The target was the flagellar biosynthetic protein FliR, from Pseudomonadota.

Target sequence, possibly a single domain of the protein: MRWIVLLMMGLAFNGQANAEGMLEYKLTIKGGHFFPETVEVPAGVKFKLLITNQGPGPEEFESYELKKESVMGEGVTRPMVFAPLKPGTYPFFGEFHPETAKGRIIAK

Starting nanobody, numbered sequentially along the chain: QLQLVESGGGLVQAGGSLRLSCTASGSTSIMGWFRQGPGKEREFVAYIDGISGSAYYADSVKGRFTISRDNAKNTLYLQMNSLKSEDTAVYYCAAVGLSPSDKKVWGKGTRVTVSS

Here is the predicted structure of the unmutated complex.
């Protein structure tokens, strides 16, 4: 009899799935700052940011590398879907508070 | 589609006043002013929230500039008082159209020069 050795691969938990089965990450804008400033996502996997601007006043999520821009008034929530990313760091910013409204997505 | 045309720029002495106008070709949810000074990045100046009607100002202009809107004319105004040399810039109107757009649309700008 030949013994078959089965390699058990651990299931990696890749964040929170939404009702559509897509990974979803929350991003809050408050006082011209992003929380968190760094969003870590799995490389090669489609995902969604759910972005809420708590104010005061307007802000935006803008990224040249990702070709994304969304202007949000106070209290607005916007979903934003991203194609799978290669490993790397992807800066984003808000133009209403450019000195403080900065962050990055890290795909790995 | 949405087009913005600024006017009212010019040469003015320090301490003087100017009023800028921006006429939109259609309805907007958000309108505001940005400016770009010589050798500087574009910066936020003022905005009107289309839902609440509240005005918001950059700290550098608060108390000197007043933003207002005439909805019947689709026109945004910026009253600039007590002008300083550091207010010298190209002033851009920016707006977001009605849904589904969430990107800023820019005017071509109007130049303001404040001489000492």
């Amino acid at each position: 009899m030949r013994w078959i050795v089965l390699l058990m691969m651990g299931l990696a938990f890749n964040g929170q799935a939404n009702a559509e089965g897509m990974l979803e990450y929350k991003l809050t804008i408050k006082g011209g700052h992003f929380f968190p400033e760094t969003v870590e996502v799995p490389a090669g996997v489609k995902f969604k940011l759910l972005i809420t601007n708590q104010g005061p006043g307007p802000e935006e999520f803008e990224s040249y590398e990702l070709k994304k821009e969304s202007v949000m008034g106070e209290g607005v929530t916007r979903p934003m879907v991203f194609a799978p990313l290669k490993p790397g760091t992807y800066p984003f910013f808000g133009e209403f508070h450019p000195e403080t409204a900065k962050g990055r997505i890290i795909a790995k | 589609q949405l087009q913005l045309v600024e006017s009212g720029g010019g040469l003015v002495q320090a301490g003087g006043s100017l009023r800028l106008s921006c006429t939109a070709s259609g309805s907007t949810s958000i309108m505001g002013w940005f400016r770009q000074g010589p050798g500087k990045e574009r910066e936020f100046v003022a905005y009107i929230d289309g839902i609440s009607g509240s005005a918001y100002y950059a700290d550098s202009v608060k108390g000197r500039f007043t933003i207002s809107r005439d909805n019947a004319k689709n026109t945004l105004y910026l009253q600039m008082n007590s002008l300083k040399s550091e207010d010298t810039a190209v002033y851009y109107c920016a707006a977001v159209g009605l849904s589904p757009s969430d990107k800023k649309v820019w005017g071509k700008g109007t130049r303001v020069t404040v001489s000492s």

Every structure and binding effect here was computed, and none was measured.

## Step 1: D49->R

We began with D49->R in the binder, which underperformed the starting design in silico. D49 had made no lasting contact with the target, and with arginine there the complex could not be modelled reliably. The substitution reversed a charge and lengthened the side chain, but the contacts left the loss unexplained. The start remained the running best.

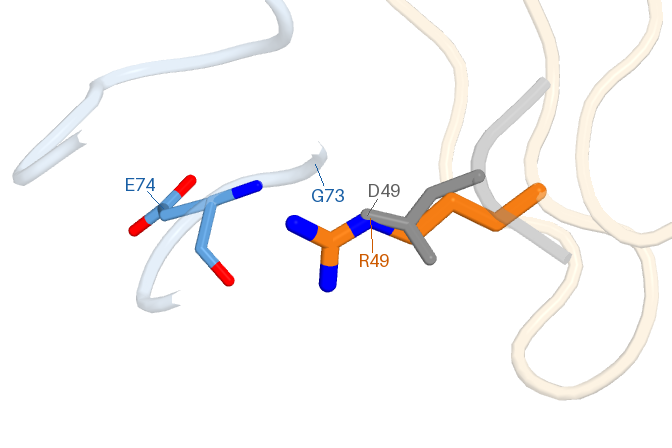
D49->R is overlaid on the earlier pose near target G73 and E74, with the old side chain gray, the new one orange and target residues blue. Only one of the repeated predictions is pictured each time, with dashes for its possible hydrogen bonds; some don't hold up in repeat predictions, and the text doesn't count them.

## Step 2: D102->W

The binder substitution D102->W came out about level with the running best in the prediction and was set aside. The aspartate had rested against target S70, hydrogen-bonded to it and formed a salt bridge with target R78. Tryptophan gave up those polar bonds and lay against both residues, keeping the backbone-to-backbone hydrogen bond with target V71. Nearby, binder K104 gained a backbone hydrogen bond to target E69. The gains and losses may have roughly cancelled.

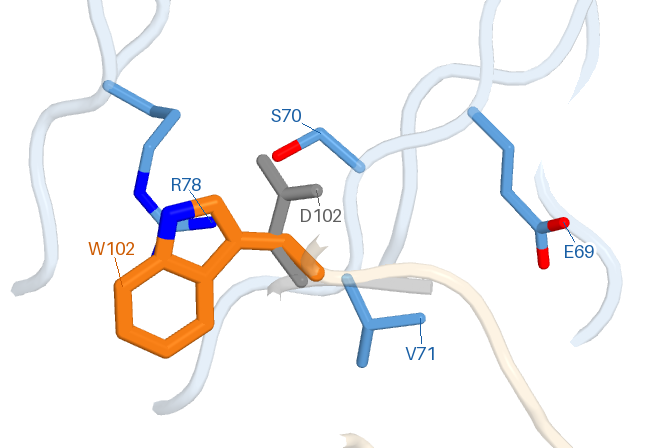
D102->W is shown beside target E69, S70, V71 and R78.

## Step 3: D102->A

Trimming the same binder residue with D102->A made no appreciable difference in silico, so aspartate stayed. Alanine lost the salt bridge to target R78 and the hydrogen bond to target S70, yet still touched S70 and paired its backbone with that of target V71. This suggested that the aspartate's polar bonds added little net benefit, as can happen when water competes for the same groups.

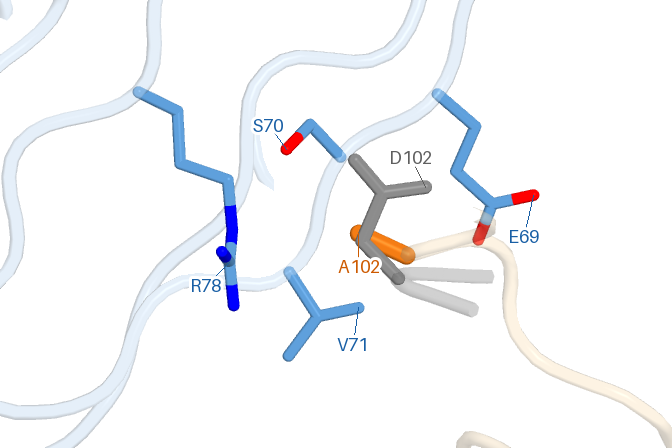
D102->A appears with target E69, S70, V71 and R78.

## Step 4: V96->I

With V96->I, the binder came out behind the running best in the prediction. Valine and isoleucine both leaned on V71, in a strand of the target, but the variant lost the contact between binder K103 and target E69. Isoleucine is just one carbon larger, so one possible reading was a snug site where extra bulk disturbed the neighbors.

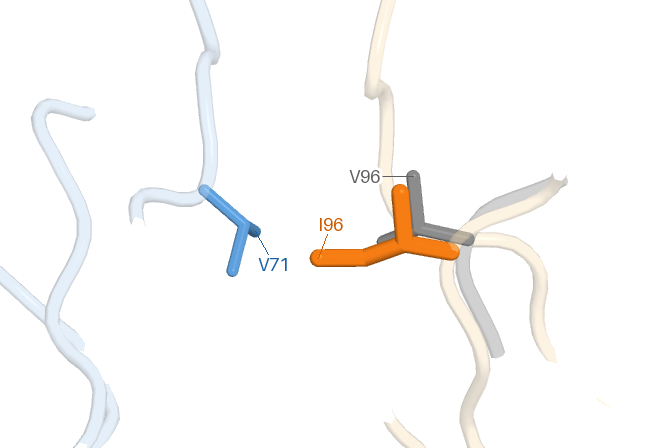
V96->I is shown against target V71.

## Step 5: V96->H

V96->H underperformed the running best in silico. Where the binder's valine had met target V71, one nonpolar side chain against another, histidine left the complex without a dependable placement. Its larger, more polar ring plausibly suited that spot poorly. Both substitutions here pointed toward a compact hydrophobic residue, and valine was retained.

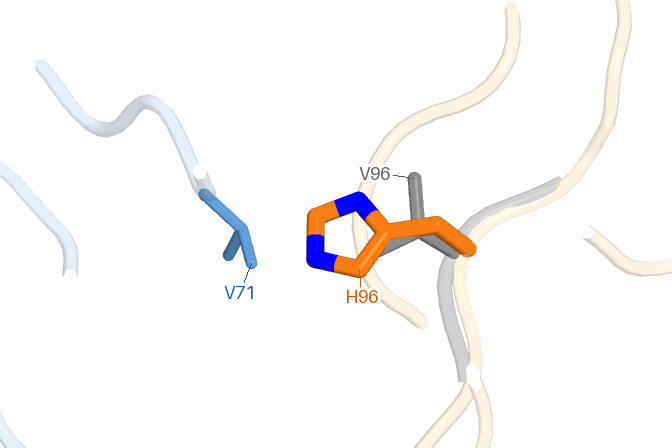
V96->H is superimposed on the earlier pose next to target V71.

## Step 6: K104->Y

Next came K104->Y, which finished far behind the running best in the prediction. The binder's lysine had formed salt bridges with target E60, E62, E69 and E95 while also lying against target V71. The tyrosine variant yielded no trustworthy arrangement of the two proteins. Clustered glutamates concentrate negative charge, and removing their positive partner was the likely cause of so large a loss.

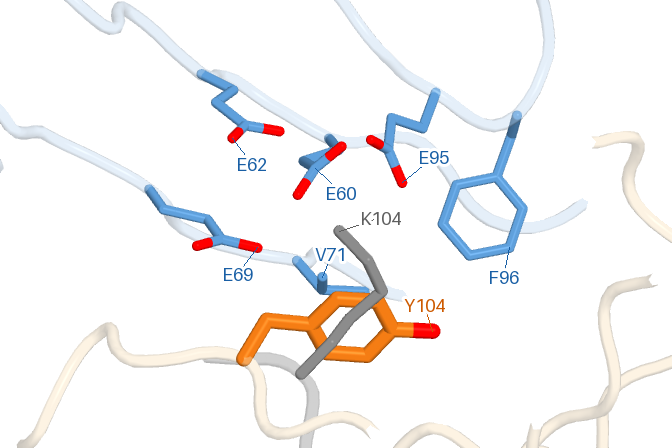
K104->Y is drawn among target E60, E62, E69, V71, E95 and F96.

## Step 7: Y47->L

The Y47->L variant underperformed in silico, leaving the start as the running best. The binder's tyrosine had sat against P58, in a target loop. Leucine kept that contact and even reached target F96, so the contacts alone did not account for the result. Aromatic rings often stack well on proline, and the loss of that flat face may have mattered more than the added neighbor.

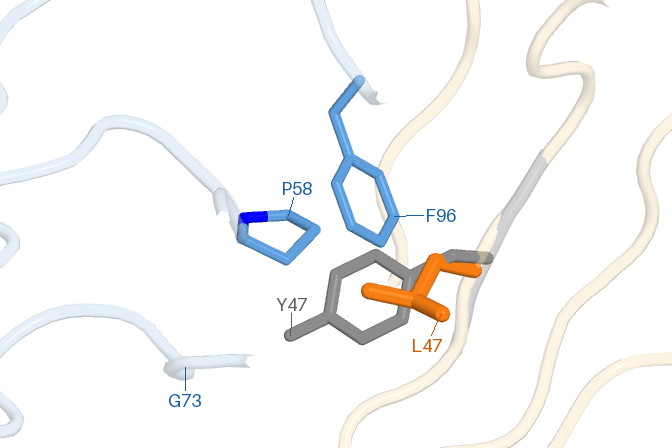
Y47->L is shown near target P58, G73 and F96.

## Step 8: Y47->W

At the same binder position, Y47->W outperformed the running best in silico and took its place. Tryptophan preserved the tyrosine's contact with target P58 and extended to target V71 and F96. Since leucine had also reached F96, simply touching that residue was not enough. More likely, the broad indole ring kept an aromatic face against the proline while covering more of the surrounding nonpolar surface.

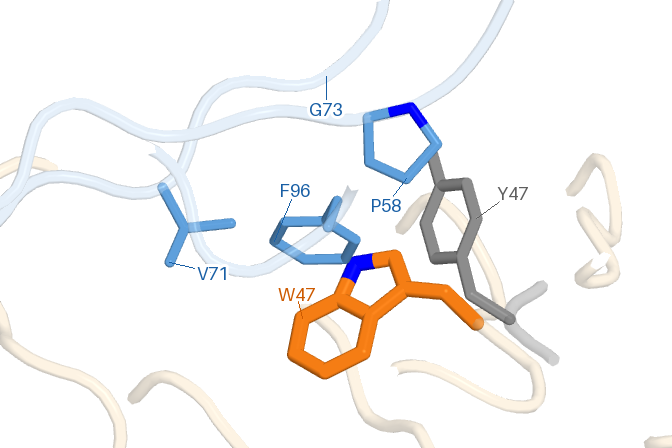
Y47->W appears alongside target P58, V71, G73 and F96.

## Step 9: D102->W

D102->W returned, now in the binder carrying W47, and came out ahead in the prediction. In this background, D102 had only grazed target E69, without the bonds it made in the starting design. Tryptophan settled against target S70 and R78 and restored the backbone pairing with target V71, although binder P100 lost a backbone hydrogen bond to R78.

The substitution had been neutral in step 2, perhaps because the aspartate then had more to give up. Its value depended on the rest of the binder, and the running best now held both tryptophans.

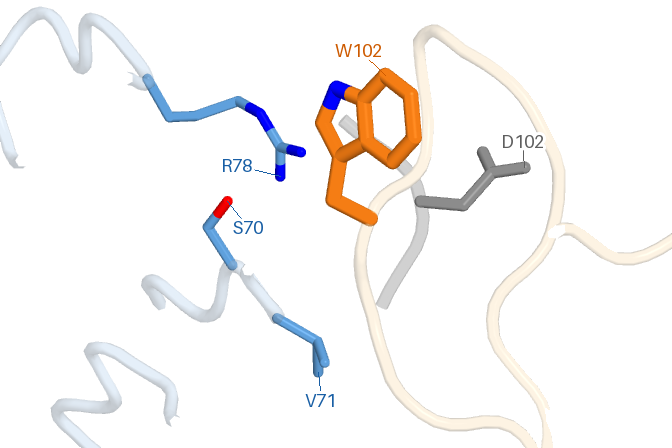
D102->W is drawn with target S70, V71 and R78.

## Step 10: W47->M

The prediction put W47->M behind the running best. Binder W47 by now rested on target P58 and F96, whereas methionine held on to P58 alone. Methionine is hydrophobic, but its slim, flexible chain probably could not cover this patch as a rigid ring did. Tryptophan stayed.

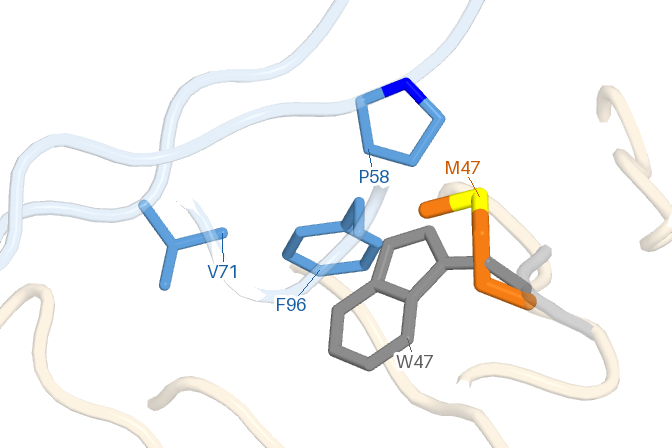
W47->M is shown facing target P58, V71 and F96.

## Step 11: W47->N

W47->N underperformed the running best by a wide margin in silico. The binder's tryptophan had spanned target P58 and F96, and with asparagine the modelled placement became uncertain. A short polar amide offers little to a proline and a phenylalanine. Taken together, the variants at position 47 suggested a preference for a large aromatic surface, with aliphatic side chains only a partial substitute.

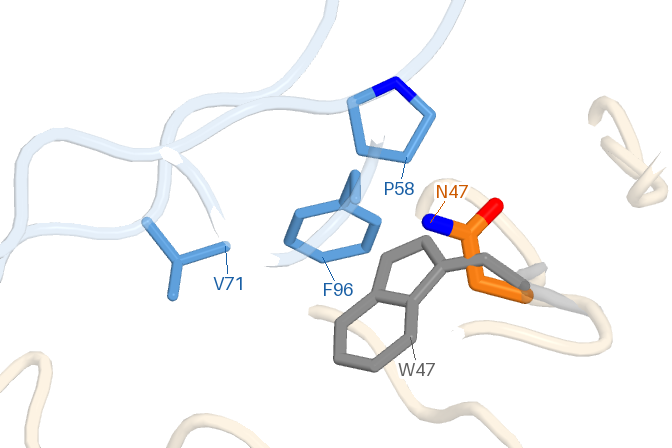
W47->N is laid over the earlier pose, with target P58, V71 and F96.

## Step 12: I30->M

Elsewhere in the binder, I30->M came out ahead in the prediction and joined the running best. Isoleucine had made no consistent contact with the target, while methionine reached target V71, a residue that binder V96 and K104 also touched. The longer, unbranched side chain may have fitted more easily here, although this comparison could not separate the new contact from the removal of isoleucine.

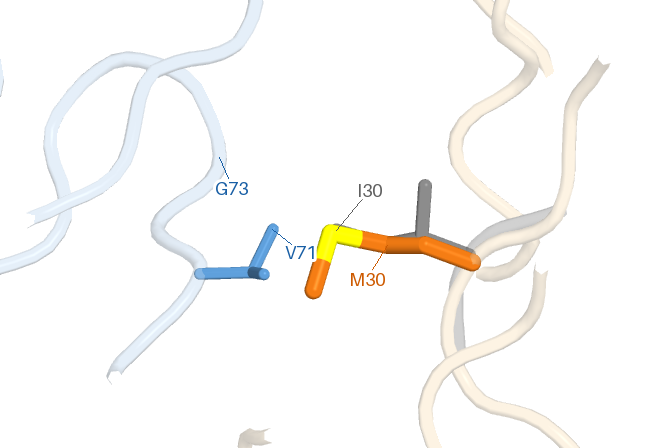
I30->M appears near target V71 and G73.

## Step 13: M30->D

M30->D roughly tied with the running best in silico, and the binder kept its methionine. Aspartate only brushed target V71, where methionine had made fuller contact. That a short, charged residue did about as well argued against hydrophobic packing as the whole explanation for step 12. Both residues lack isoleucine's branch next to the backbone, which might have mattered, but the contacts did not settle the question.

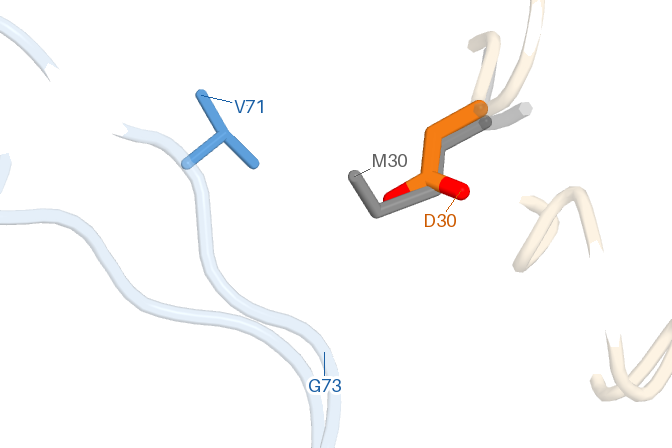
M30->D is drawn beside target V71 and G73.

## Step 14: Y56->K

In silico, Y56->K underperformed the running best and was dropped. The binder's tyrosine had lain against target G57 and P58 and, in this design, also hydrogen-bonded to target E74. Lysine kept the contacts with G57 and P58 but lost the hydrogen bond, and it formed no salt bridge with E74 despite the opposite charge. Tyrosine seemed to suit these loops by combining a flat ring with a well-placed hydroxyl.

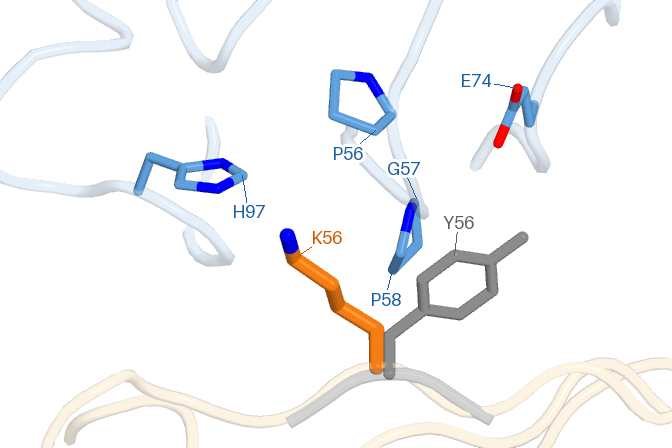
Y56->K is shown with target P56, G57, P58, E74 and H97.

## Step 15: K104->V

K104->V left the binder far behind the running best in the prediction. The lysine's salt bridges to target E60, E62, E69 and E95 disappeared, and the binder shifted on the target. Valine instead sat against target E95 and F96, with a backbone hydrogen bond to E95.

In the shifted pose, binder F34 met target P58, and binder F44 met target P56 and G57. However, binder M30 left target V71, and target E95 lost both its contact with binder F34 and its salt bridge with binder R42. The lysine therefore appeared to help hold the whole interface in register.

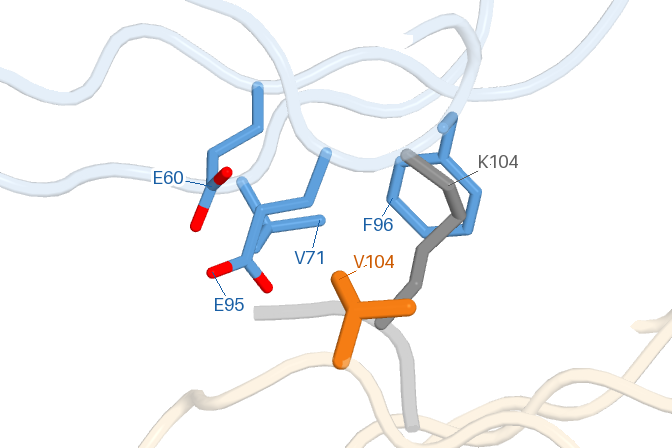
K104->V is shown with the old binder laid onto the new pose, near target E60, V71, E95 and F96.

## Step 16: K104->Y

Repeated on the current running best, K104->Y again underperformed heavily in silico, and lysine stayed. This time the tyrosine could be placed: it hydrogen-bonded to target E60 and lay against target E60, E69 and V71. The lysine's salt bridges were gone, though, and binder W106 lost its contact with target E95. Filling the space with a neutral hydrogen-bond donor apparently could not replace the positive charge.

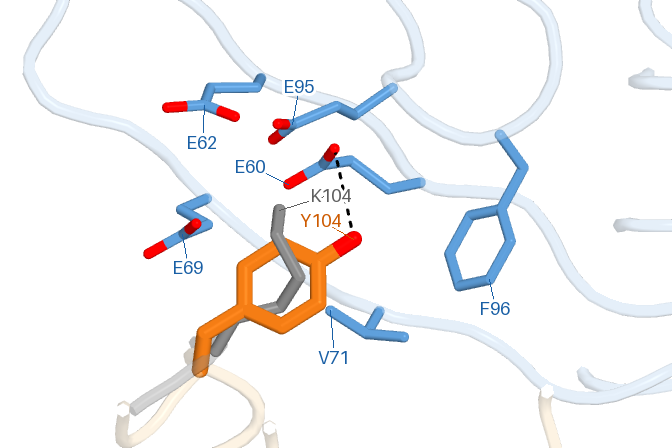
K104->Y appears amid target E60, E62, E69, V71, E95 and F96.

## The final design and what the predictions favored

The best design of the series carried I30->M + Y47->W + D102->W. It came out far ahead of the start in the prediction, and its interface was modelled with confidence.

Final sequence: QLQLVESGGGLVQAGGSLRLSCTASGSTSMMGWFRQGPGKEREFVAWIDGISGSAYYADSVKGRFTISRDNAKNTLYLQMNSLKSEDTAVYYCAAVGLSPSWKKVWGKGTRVTVSS

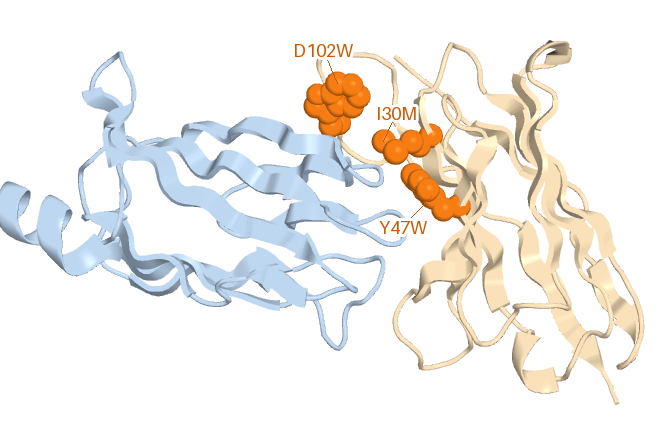
The whole final complex is shown with the target pale blue, the binder pale orange and the side chains changed by I30->M + Y47->W + D102->W as orange spheres.

Above all, the predictions favored a lysine at binder position 104, facing target E60, E62, E69 and E95, and a large aromatic residue at position 47, with tryptophan best covering target P58 and F96. Around these, they preferred a compact valine at binder position 96 against target V71, and a tyrosine at position 56 against target G57, P58 and E74.

Binder positions 102 and 30 were more tolerant. Tryptophan at 102, beside target S70 and R78, helped once W47 was present. At 30, methionine was preferred to isoleucine, and aspartate did about as well as methionine. Binder F34, R42, F44 and W106 around target E95 and F96, and binder K103 at target E69, completed the interface but were never varied.

The substitutions to avoid, by these predictions, were neutral residues at binder position 104, nonaromatic ones at 47, bulkier ones at 96, lysine at 56 and arginine at 49. Positive charge was favored specifically at the target's glutamate cluster, with aromatic rings covering the loops beside it.